Designing an antibody against an EthD family reductase

The site on this EthD family reductase from Spongiibacter posed a problem of mixed chemistry. An aspartate-rich loop lay near a helix bearing lysine and arginine, followed by a stretch of exposed backbone. An antibody Fv had to accommodate both charges and the polar groups between them.

Target sequence: MIKVSISYFRSDDGCFDHDYYLSTHIPMVKEVLGDVCVRCEIDKGMFGAKSEQQAEVVAAVQLYVTSVDDFNEKFSVAQKAIIRDIKNYTNIMPSMQFSEVVSL

Starting Fv: VH: EVQLVESGGGLVKPGGSLRLSCAASGFTVSEAFMNWVRQAPGKGLEWVGRILPKEYGSPTDYAAPVKGRFTISRDDSKNTLYLQMNSLKSEDTAVYYCTTEKVRRGTILGMAYWGQGTLVTVSS VL: QSVLTQPPSVSGAPGQRVTISCTGSSSNMRPGHSVYWYQQLPGTAPKLIIYGNSKRASGVPDRFSASKSGPSASLAITGLQAEDEADYYCQSTDISLNGGGVFGTGTKVTVL

A model of the two together, with the target as the first chain:
């Protein structure tokens, strides 16, 4: 099982529209991926290790996908549309990572 | 040390075409968030369009009045941004600015760097 | 066509405070959209003075301040000076433009 992790890190000047991300952006990404995306988890940052600390990750999504190649094939077709939509919900540039899920 | 210099403005008849250039120095255009902004004589600023960095596949977007008539492109070897303007109309008469957005720690902070502009006049 | 609404002009005597409003719509100035302010002196290119809704760009005096509340934003200039006489534009992002820019109608500040 391959996981694609996309995270938006807190910065002094960053802003993020969680409602748009959840209701519009992520549904568009899932439509592009189709059956390649077997599970999707969307996170809204709450706070750090203590409740008075701001969350280091403002928002994140975990995409569980069939393979790296399958993901890249689907993503490359729609990359421009997905990337242009980012400015509709944030001025924060995302961080992306592929991981192998080695335990549940 | 960031500099942007627009050129290629001039007088053109309605229905004509014109290509504007924006020569950049002090940064790499293909890595930047580049915009065209225009200002009709005595009027306000109007966003024309943008091109995103090459690493994102260089997607472009345009304001409704110019969509389908204007095309933004880059020549990475010359570090230069272009605006191709076709089917020009009298309402396209304006000073055209190229601008780049400042980025700090992965966050986009607005159009911090502007050229001095180039005048396009569309008149019969 | 998307546009942010500003008053056409405001005026004040030297030392006074002026404010400039900026009003958007449901397609712009959303929680994920910052508001930026630009000063344009006659015959020059615009200059970014406010970013991130309220933060002053480098070299901008602290008599310039700004805020955003929902679809509305405001620029205030206190201690008004002759060199503040200029056109001021707000700017944000618009989802109908695929995250493209949208400018305000512009406000001329006159120092009396």
């Amino acid at each position: 099982m391959i996981k694609v992790s996309i995270s938006y890190f807190r910065s002094d000047d960053g802003c993020f529209d969680h409602d748009y991300y959840l209701s519009t952006h992520i549904p568009m990404v899932k439509e592009v991926l189709g059956d390649v995306c077997v599970r999707c988890e969307i996170d809204k940052g709450m706070f750090g290790a203590k409740s008075e600390q701001q969350a280091e990750v403002v928002a994140a999504v975990q995409l569980y996908v069939t393979s790296v190649d399958d993901f890249n094939e689907k993503f490359s077709v729609a990359q421009k549309a997905i990337i242009r939509d980012i400015k509709n919900y944030t001025n924060i540039m995302p961080s992306m990572q592929f991981s192998e899920v080695v335990s549940l | 040390e960031v500099q942007l210099v627009e050129s290629g403005g001039g007088l053109v008849k309605p229905g004509g075409s014109l290509r504007l250039s924006c020569a950049a120095s002090g940064f790499t255009v293909s890595e930047a968030f580049m915009n065209w902004v225009r200002q009709a004589p005595g009027k306000g600023l109007e966003w024309v369009g943008r091109i995103l960095p090459k690493e994102y596949g260089s997607p472009t977007d345009y304001a409704a009045p110019v969509k389908g008539r204007f095309t933004i492109s880059r020549d990475d070897s010359k570090n230069t941004l272009y605006l191709q303007m076709n089917s020009l109309k009298s309402e396209d008469t304006a000073v055209y600015y190229c601008t780049t957005e400042k980025v700090r720690r992965g966050t986009i902070l607005g159009m911090a760097y502007w050229g001095q502009g180039t005048l396009v006049t569309v008149s019969s | 066509q998307s546009v942010l609404t500003q008053p056409p002009s405001v005026s004040g005597a030297p030392g006074q405070r002026v404010t400039i409003s900026c009003t958007g719509s449901s397609s712009n100035m959303r929680p994920g959209h910052s508001v930026y302010w630009y000063q344009q002196l006659p015959g020059t290119a615009p200059k970014l003075i406010i970013y991130g809704n309220s933060k002053r760009a480098s070299g901008v005096p602290d008599r310039f301040s700004a805020s955003k509340s929902g679809p509305s934003a405001s620029l205030a200039i206190t201690g008004l000076q002759a060199e503040d006489e200029a056109d001021y534009y707000c700017q944000s992002t618009d989802i109908s433009l695929n995250g493209g820019g949208v400018f305000g109608t512009g406000t001329k500040v006159t120092v009396l």

All structures and all verdicts on binding came from computation, not measurement. Residues were numbered sequentially along each chain, without an antibody numbering scheme. Each design was compared with the reference, the best design up to that point, beginning with the starting Fv.

The first design put tyrosine in place of heavy-chain Leu109, which rested against the target's Asp13 from CDR-H3. Honestly, the tyrosine mutant looked like a step backward in predicted binding. It added a hydrogen bond to Asp13, but heavy-chain Phe33 lost contact with the target's Lys87. A bond to an exposed carboxylate competes with water and may have been worth little.

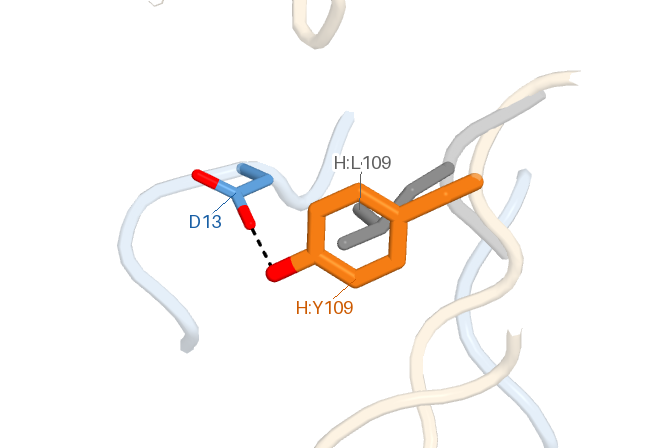
Tyrosine in place of heavy-chain Leu109 near Asp13, with the old side chain gray, the new one orange and target residues blue. Dashes in these pictures mark polar contacts in a single prediction; the text follows the consensus of the predictions, so the two can differ.

Next came tryptophan in place of heavy-chain Arg50, alanine in place of heavy-chain Tyr56 and histidine in place of heavy-chain Arg104. The old residues had, respectively, sat near the target's like-charged Lys87, touched its Ile83 and formed a salt bridge with its Asp13. For this variant, predicted affinity declined sharply. No reliable pose emerged, so the lost packing and salt bridge were only suspects.

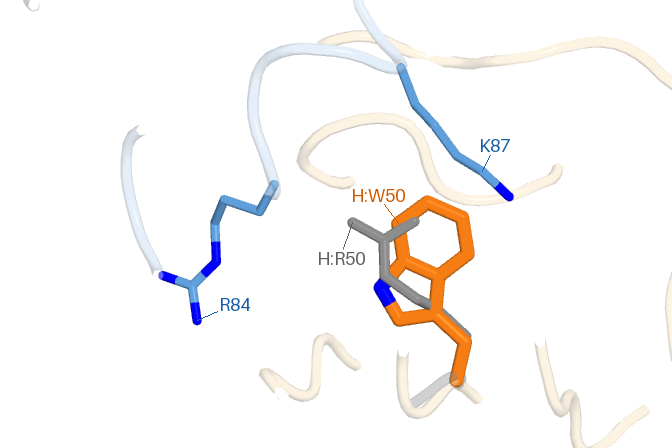
Tryptophan in place of heavy-chain Arg50, laid onto the reference pose, with the target's Arg84 and Lys87.

Lysine was tried in place of light-chain Ser34, a CDR-L1 residue that only grazed the target's Asp13, Cys15 and Asn91. The lysine variant gained predicted affinity and became the reference. Its longer side chain reached Cys15, and its positive charge probably suited the surrounding acidic loop, although no new salt bridge appeared.

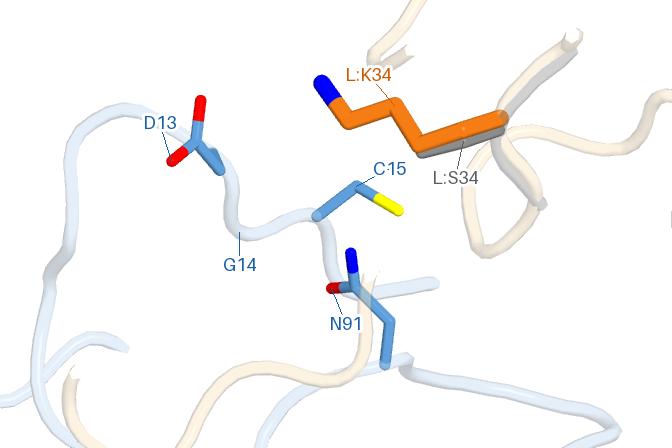
Lysine in place of light-chain Ser34, with the target's Asp13, Gly14, Cys15 and Asn91.

Another design combined lysine in place of heavy-chain Arg50, asparagine in place of heavy-chain Glu55 and glutamate in place of light-chain Gly99. Arg50 lay near the target's Lys87, while Glu55 and Gly99 made backbone hydrogen bonds to its Gln79 and Asn88, respectively. Predicted binding trailed that of the reference by a wide margin. The complex could not be modelled with confidence, leaving the cause unresolved.

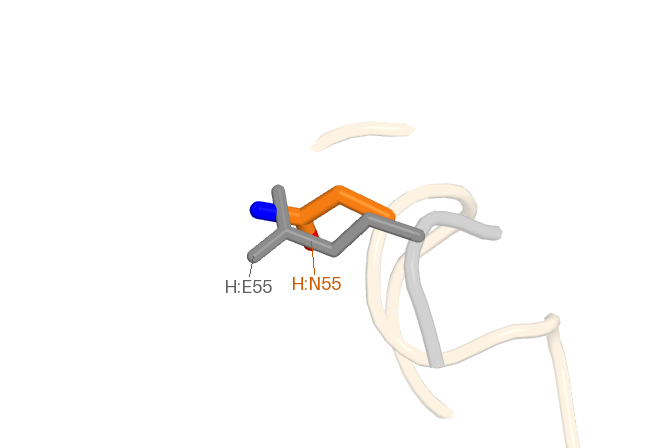
Asparagine in place of heavy-chain Glu55, laid onto the reference pose, with no target residue close enough to draw.

In CDR-H2, tyrosine went in place of heavy-chain Leu52, which just brushed the target's Ile83 and Arg84. The tyrosine mutant looked like an improvement in predicted binding and was carried forward. The ring lay against Ile83, Arg84 and Lys87 of the target helix. Heavy-chain Pro59 also reached Arg84, while heavy-chain Thr60 lost its backbone bond there. A broad aromatic face likely suited the long hydrocarbon stems of these side chains.

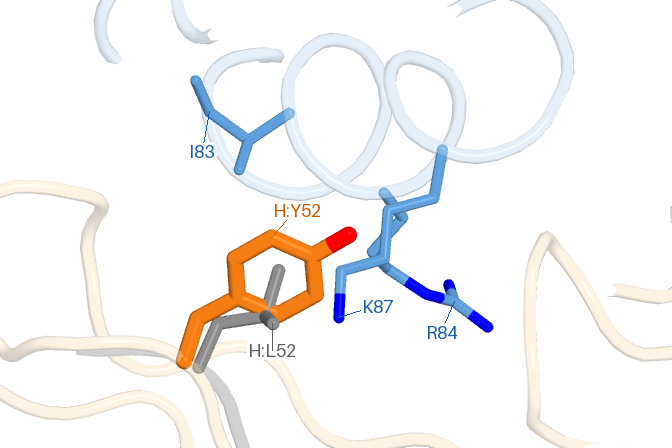
Tyrosine in place of heavy-chain Leu52, with the target's Ile83, Arg84 and Lys87.

Glutamate was then put in place of heavy-chain Thr107, which hydrogen-bonded to the target's Ser11 and touched Asp13 and Asn91. For the glutamate variant, computed affinity fell steeply. The Ser11 bond survived and a bond to the Asp13 backbone appeared, but the new carboxylate sat beside that of Asp13. Heavy-chain Arg104 lost its salt bridge, suggesting that repulsion had unsettled the loop.

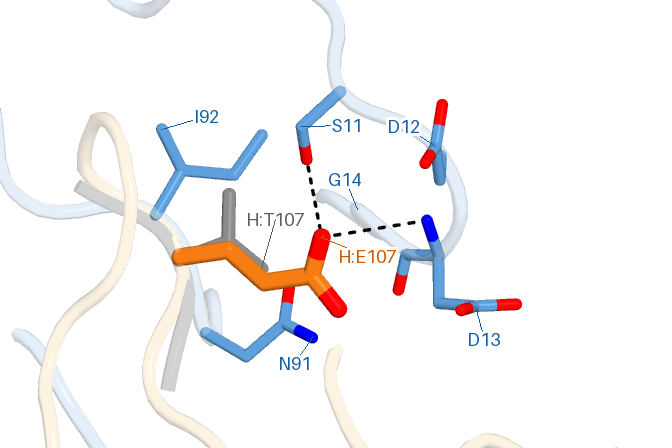
Glutamate in place of heavy-chain Thr107, with the target's Ser11 through Gly14, Asn91 and Ile92.

Proline was tried in place of heavy-chain Ile108, whose backbone hydrogen-bonded to the target's Asn91 and whose side chain met Met93. The proline variant lost much of its predicted affinity. The Asn91 bonds vanished, as did the salt bridge from heavy-chain Glu101 to the target's Lys87. Proline lacks an amide hydrogen and restricts the backbone, which probably broke the pairing.

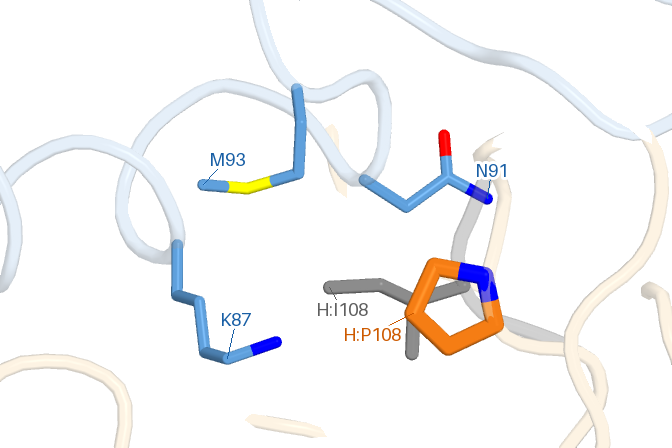
Proline in place of heavy-chain Ile108, with the target's Lys87, Asn91 and Met93.

The same position, with its contacts to the target's Asn91 and Met93, next received leucine in place of Ile108. Predicted binding resembled that of the reference, which was retained. Leucine kept both the backbone bonds and the Met93 contact, suggesting that an intact backbone mattered more than side-chain branching.

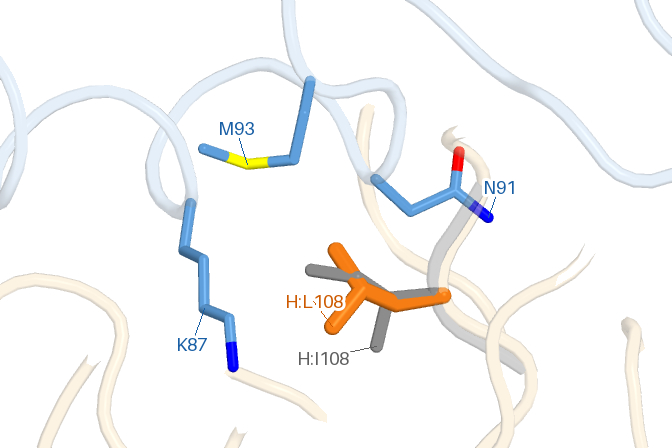
Leucine in place of heavy-chain Ile108, with the target's Lys87, Asn91 and Met93.

The following design had glutamate in place of heavy-chain Phe33, tryptophan in place of heavy-chain Gly106 and threonine in place of light-chain Gly99. Phe33 had touched the target's Lys87 and Met93, and the glycines had made backbone bonds to Met93 and Asn88, respectively. Honestly, this mutant looked like a long step backward in predicted binding. Glu33 formed a salt bridge with Lys87, and Trp106 kept its backbone bond while reaching the target's Phe9 and Ser95. Those gains may have been outweighed by losing the Phe33 ring and the Asn88 bond.

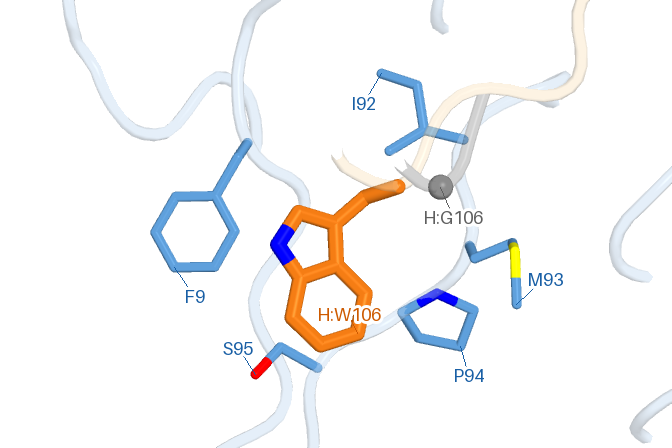
Tryptophan in place of heavy-chain Gly106, with the target's Phe9 and Ile92 through Ser95.

Arginine then went in place of both heavy-chain Lys102 and heavy-chain Gly106, with glutamine in place of light-chain Thr93. Lys102 had no lasting target contact, Gly106 paired with the backbone of the target's Met93, and Thr93 touched its Lys87. For this variant, predicted affinity improved, and all three mutations entered the reference. Arg106 kept the pairing and added hydrogen bonds to the target's Ser95 and Pro94 backbone. Arg102 stayed clear of the target and Gln93 only skimmed Lys87, but no mutation could be credited alone.

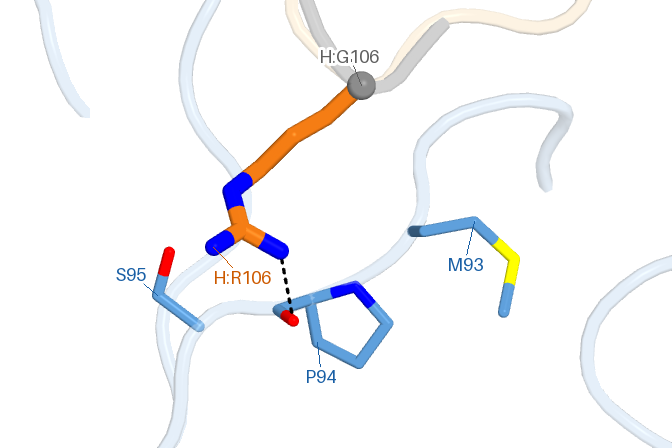
Arginine in place of heavy-chain Gly106, with the target's Met93, Pro94 and Ser95.

Tyrosine in place of heavy-chain Phe33 was combined with aspartate in place of light-chain Ile95 and glutamate in place of light-chain Gly101. Phe33 met the target's Lys87 and Met93, Ile95 met Asn88, and Gly101 had no regular partner. The variant suffered a large loss of predicted affinity. Tyr33 kept the ring contacts and Glu101 of the light chain bridged to Lys87, but Asp95 scarcely reached Asn88 and heavy-chain Tyr52 left Lys87. The added charges may have disturbed packing along the helix.

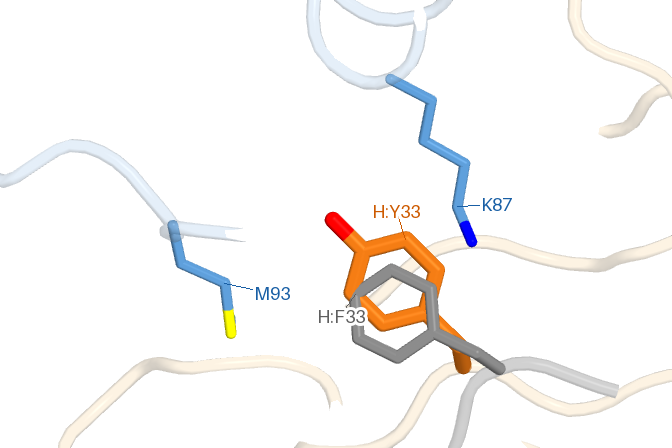
Tyrosine in place of heavy-chain Phe33, with the target's Lys87 and Met93.

Glutamine was put in place of heavy-chain Glu55, by then only marginally in contact with the target's Gln79. Predicted binding was close to that of the reference, which stood. Glutamine was equally peripheral, so the charge here apparently mattered little.

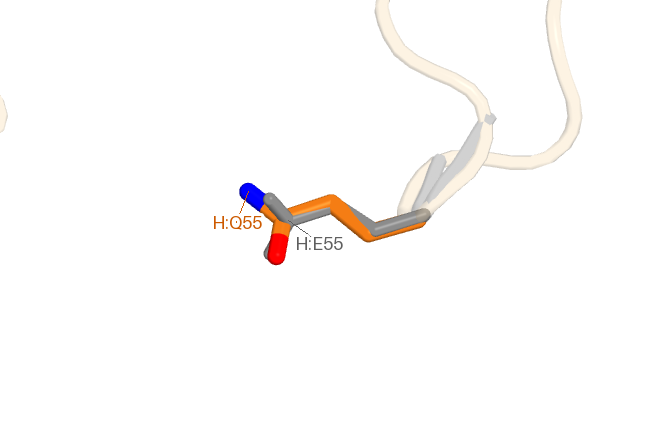
Glutamine in place of heavy-chain Glu55, with no target residue close enough to draw.

A further design placed valine in place of heavy-chain Thr107, asparagine in place of light-chain Pro31 and leucine in place of light-chain Gly32. Thr107 bonded to the target's Ser11 and touched Asp13, Pro31 leaned on Asp17, and Gly32 lightly contacted Cys15 through Asp17 and Tyr89 through Asn91. This mutant looked like a major setback in predicted binding. Valine lacked a hydroxyl for Ser11, and Leu32 met Asp17 as Asn31 let go. The missing bond or crowding at the former glycine could have been responsible.

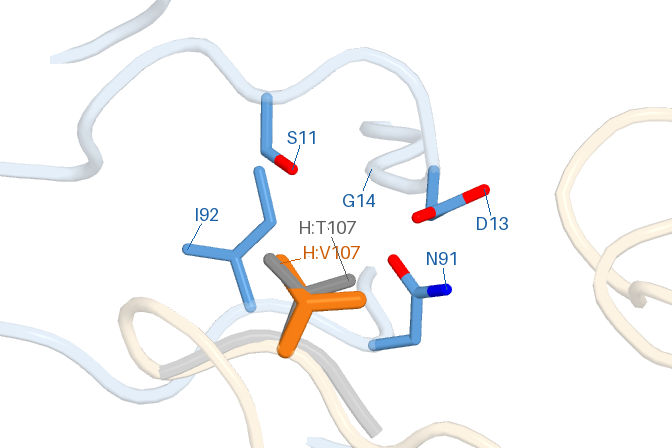
Valine in place of heavy-chain Thr107, with the target's Ser11, Asp13, Gly14, Asn91 and Ile92.

Methionine was tried in place of heavy-chain Arg106, which bonded to the target's Met93, Pro94 and Ser95. For the methionine variant, predicted affinity held steady, and the reference kept arginine. Methionine preserved the backbone pairing and lay against Met93. Arginine's extra hydrogen bonds thus seemed replaceable by nonpolar contact.

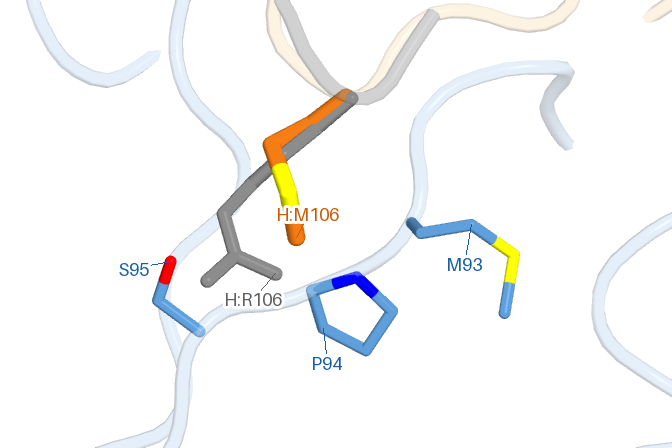
Methionine in place of heavy-chain Arg106, with the target's Met93, Pro94 and Ser95.

In CDR-L3, leucine went in place of light-chain Asp94, which hardly touched the target's Asn88. The leucine variant lost predicted affinity heavily. Its own contact was just as faint and did not explain the result. Heavy-chain Phe33 and Arg106 lost contacts with the target's Lys87 and Ser95, respectively, so the aspartate may have been supporting the shape of the binding loops.

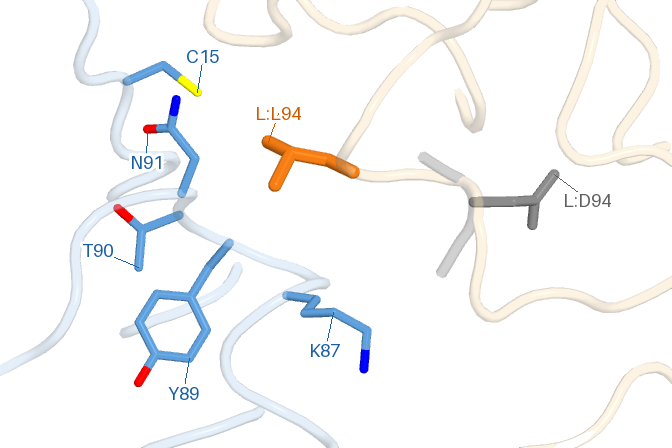
Leucine in place of light-chain Asp94, with the old binder laid onto the new pose beside the target's Cys15, Lys87 and Tyr89 through Asn91.

Glutamine in place of heavy-chain Phe33 came with valine in place of light-chain Pro31 and isoleucine in place of light-chain Gly99. The old residues had engaged the target's Lys87 and Met93, its Asp17, and its Asn88, respectively. Predicted binding fell far behind that of the reference. Val31 still touched Asp17, but Gln33 found no stable partner and Ile99 lost the backbone bond to Asn88. Either loss could have contributed.

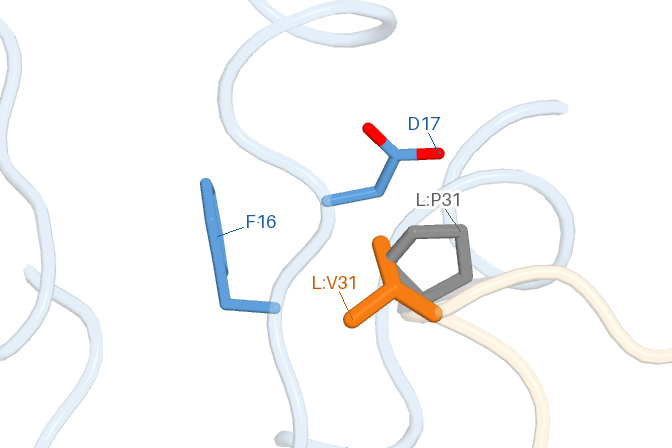
Valine in place of light-chain Pro31, with the target's Phe16 and Asp17.

The best design overall carried heavy-chain Tyr52, Arg102 and Arg106 with light-chain Lys34 and Gln93. It was predicted to bind far better than the starting Fv, with a confidently modelled interface.

Final Fv: VH: EVQLVESGGGLVKPGGSLRLSCAASGFTVSEAFMNWVRQAPGKGLEWVGRIYPKEYGSPTDYAAPVKGRFTISRDDSKNTLYLQMNSLKSEDTAVYYCTTERVRRRTILGMAYWGQGTLVTVSS VL: QSVLTQPPSVSGAPGQRVTISCTGSSSNMRPGHKVYWYQQLPGTAPKLIIYGNSKRASGVPDRFSASKSGPSASLAITGLQAEDEADYYCQSQDISLNGGGVFGTGTKVTVL

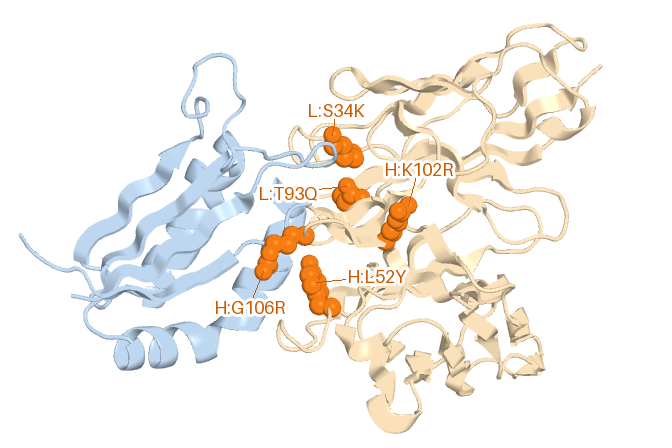
The final complex, with the target pale blue, the binder pale orange and side chains that differ from the start as orange spheres.

Along the target's helix, the predictions favored aromatic cover for Ile83, Arg84 and Lys87, supplied by heavy-chain Phe33, Tyr52 and Tyr56, alongside salt bridges from heavy-chain Asp61 and Glu101. At the acidic loop they favored positive residues: heavy-chain Arg104 and light-chain Lys55 at Asp13, light-chain Arg30 at Asp17 and light-chain Lys34 at Cys15. A small hydroxyl-bearing side chain at heavy-chain 107 suited the target's Ser11. Heavy-chain 106 and 108 paired with the backbone of the target's Met93 and Asn91, accepting arginine or methionine at the former and isoleucine or leucine at the latter.

The predictions argued against proline at heavy-chain 108, an acid at heavy-chain 107, tyrosine at heavy-chain 109 and leucine in place of light-chain Asp94. Every design replacing heavy-chain Phe33, heavy-chain Arg50 or light-chain Gly99 also fared badly, though always with other mutations present. Overall, they favored extending side chains toward nearby target surface while leaving the backbone pairing undisturbed.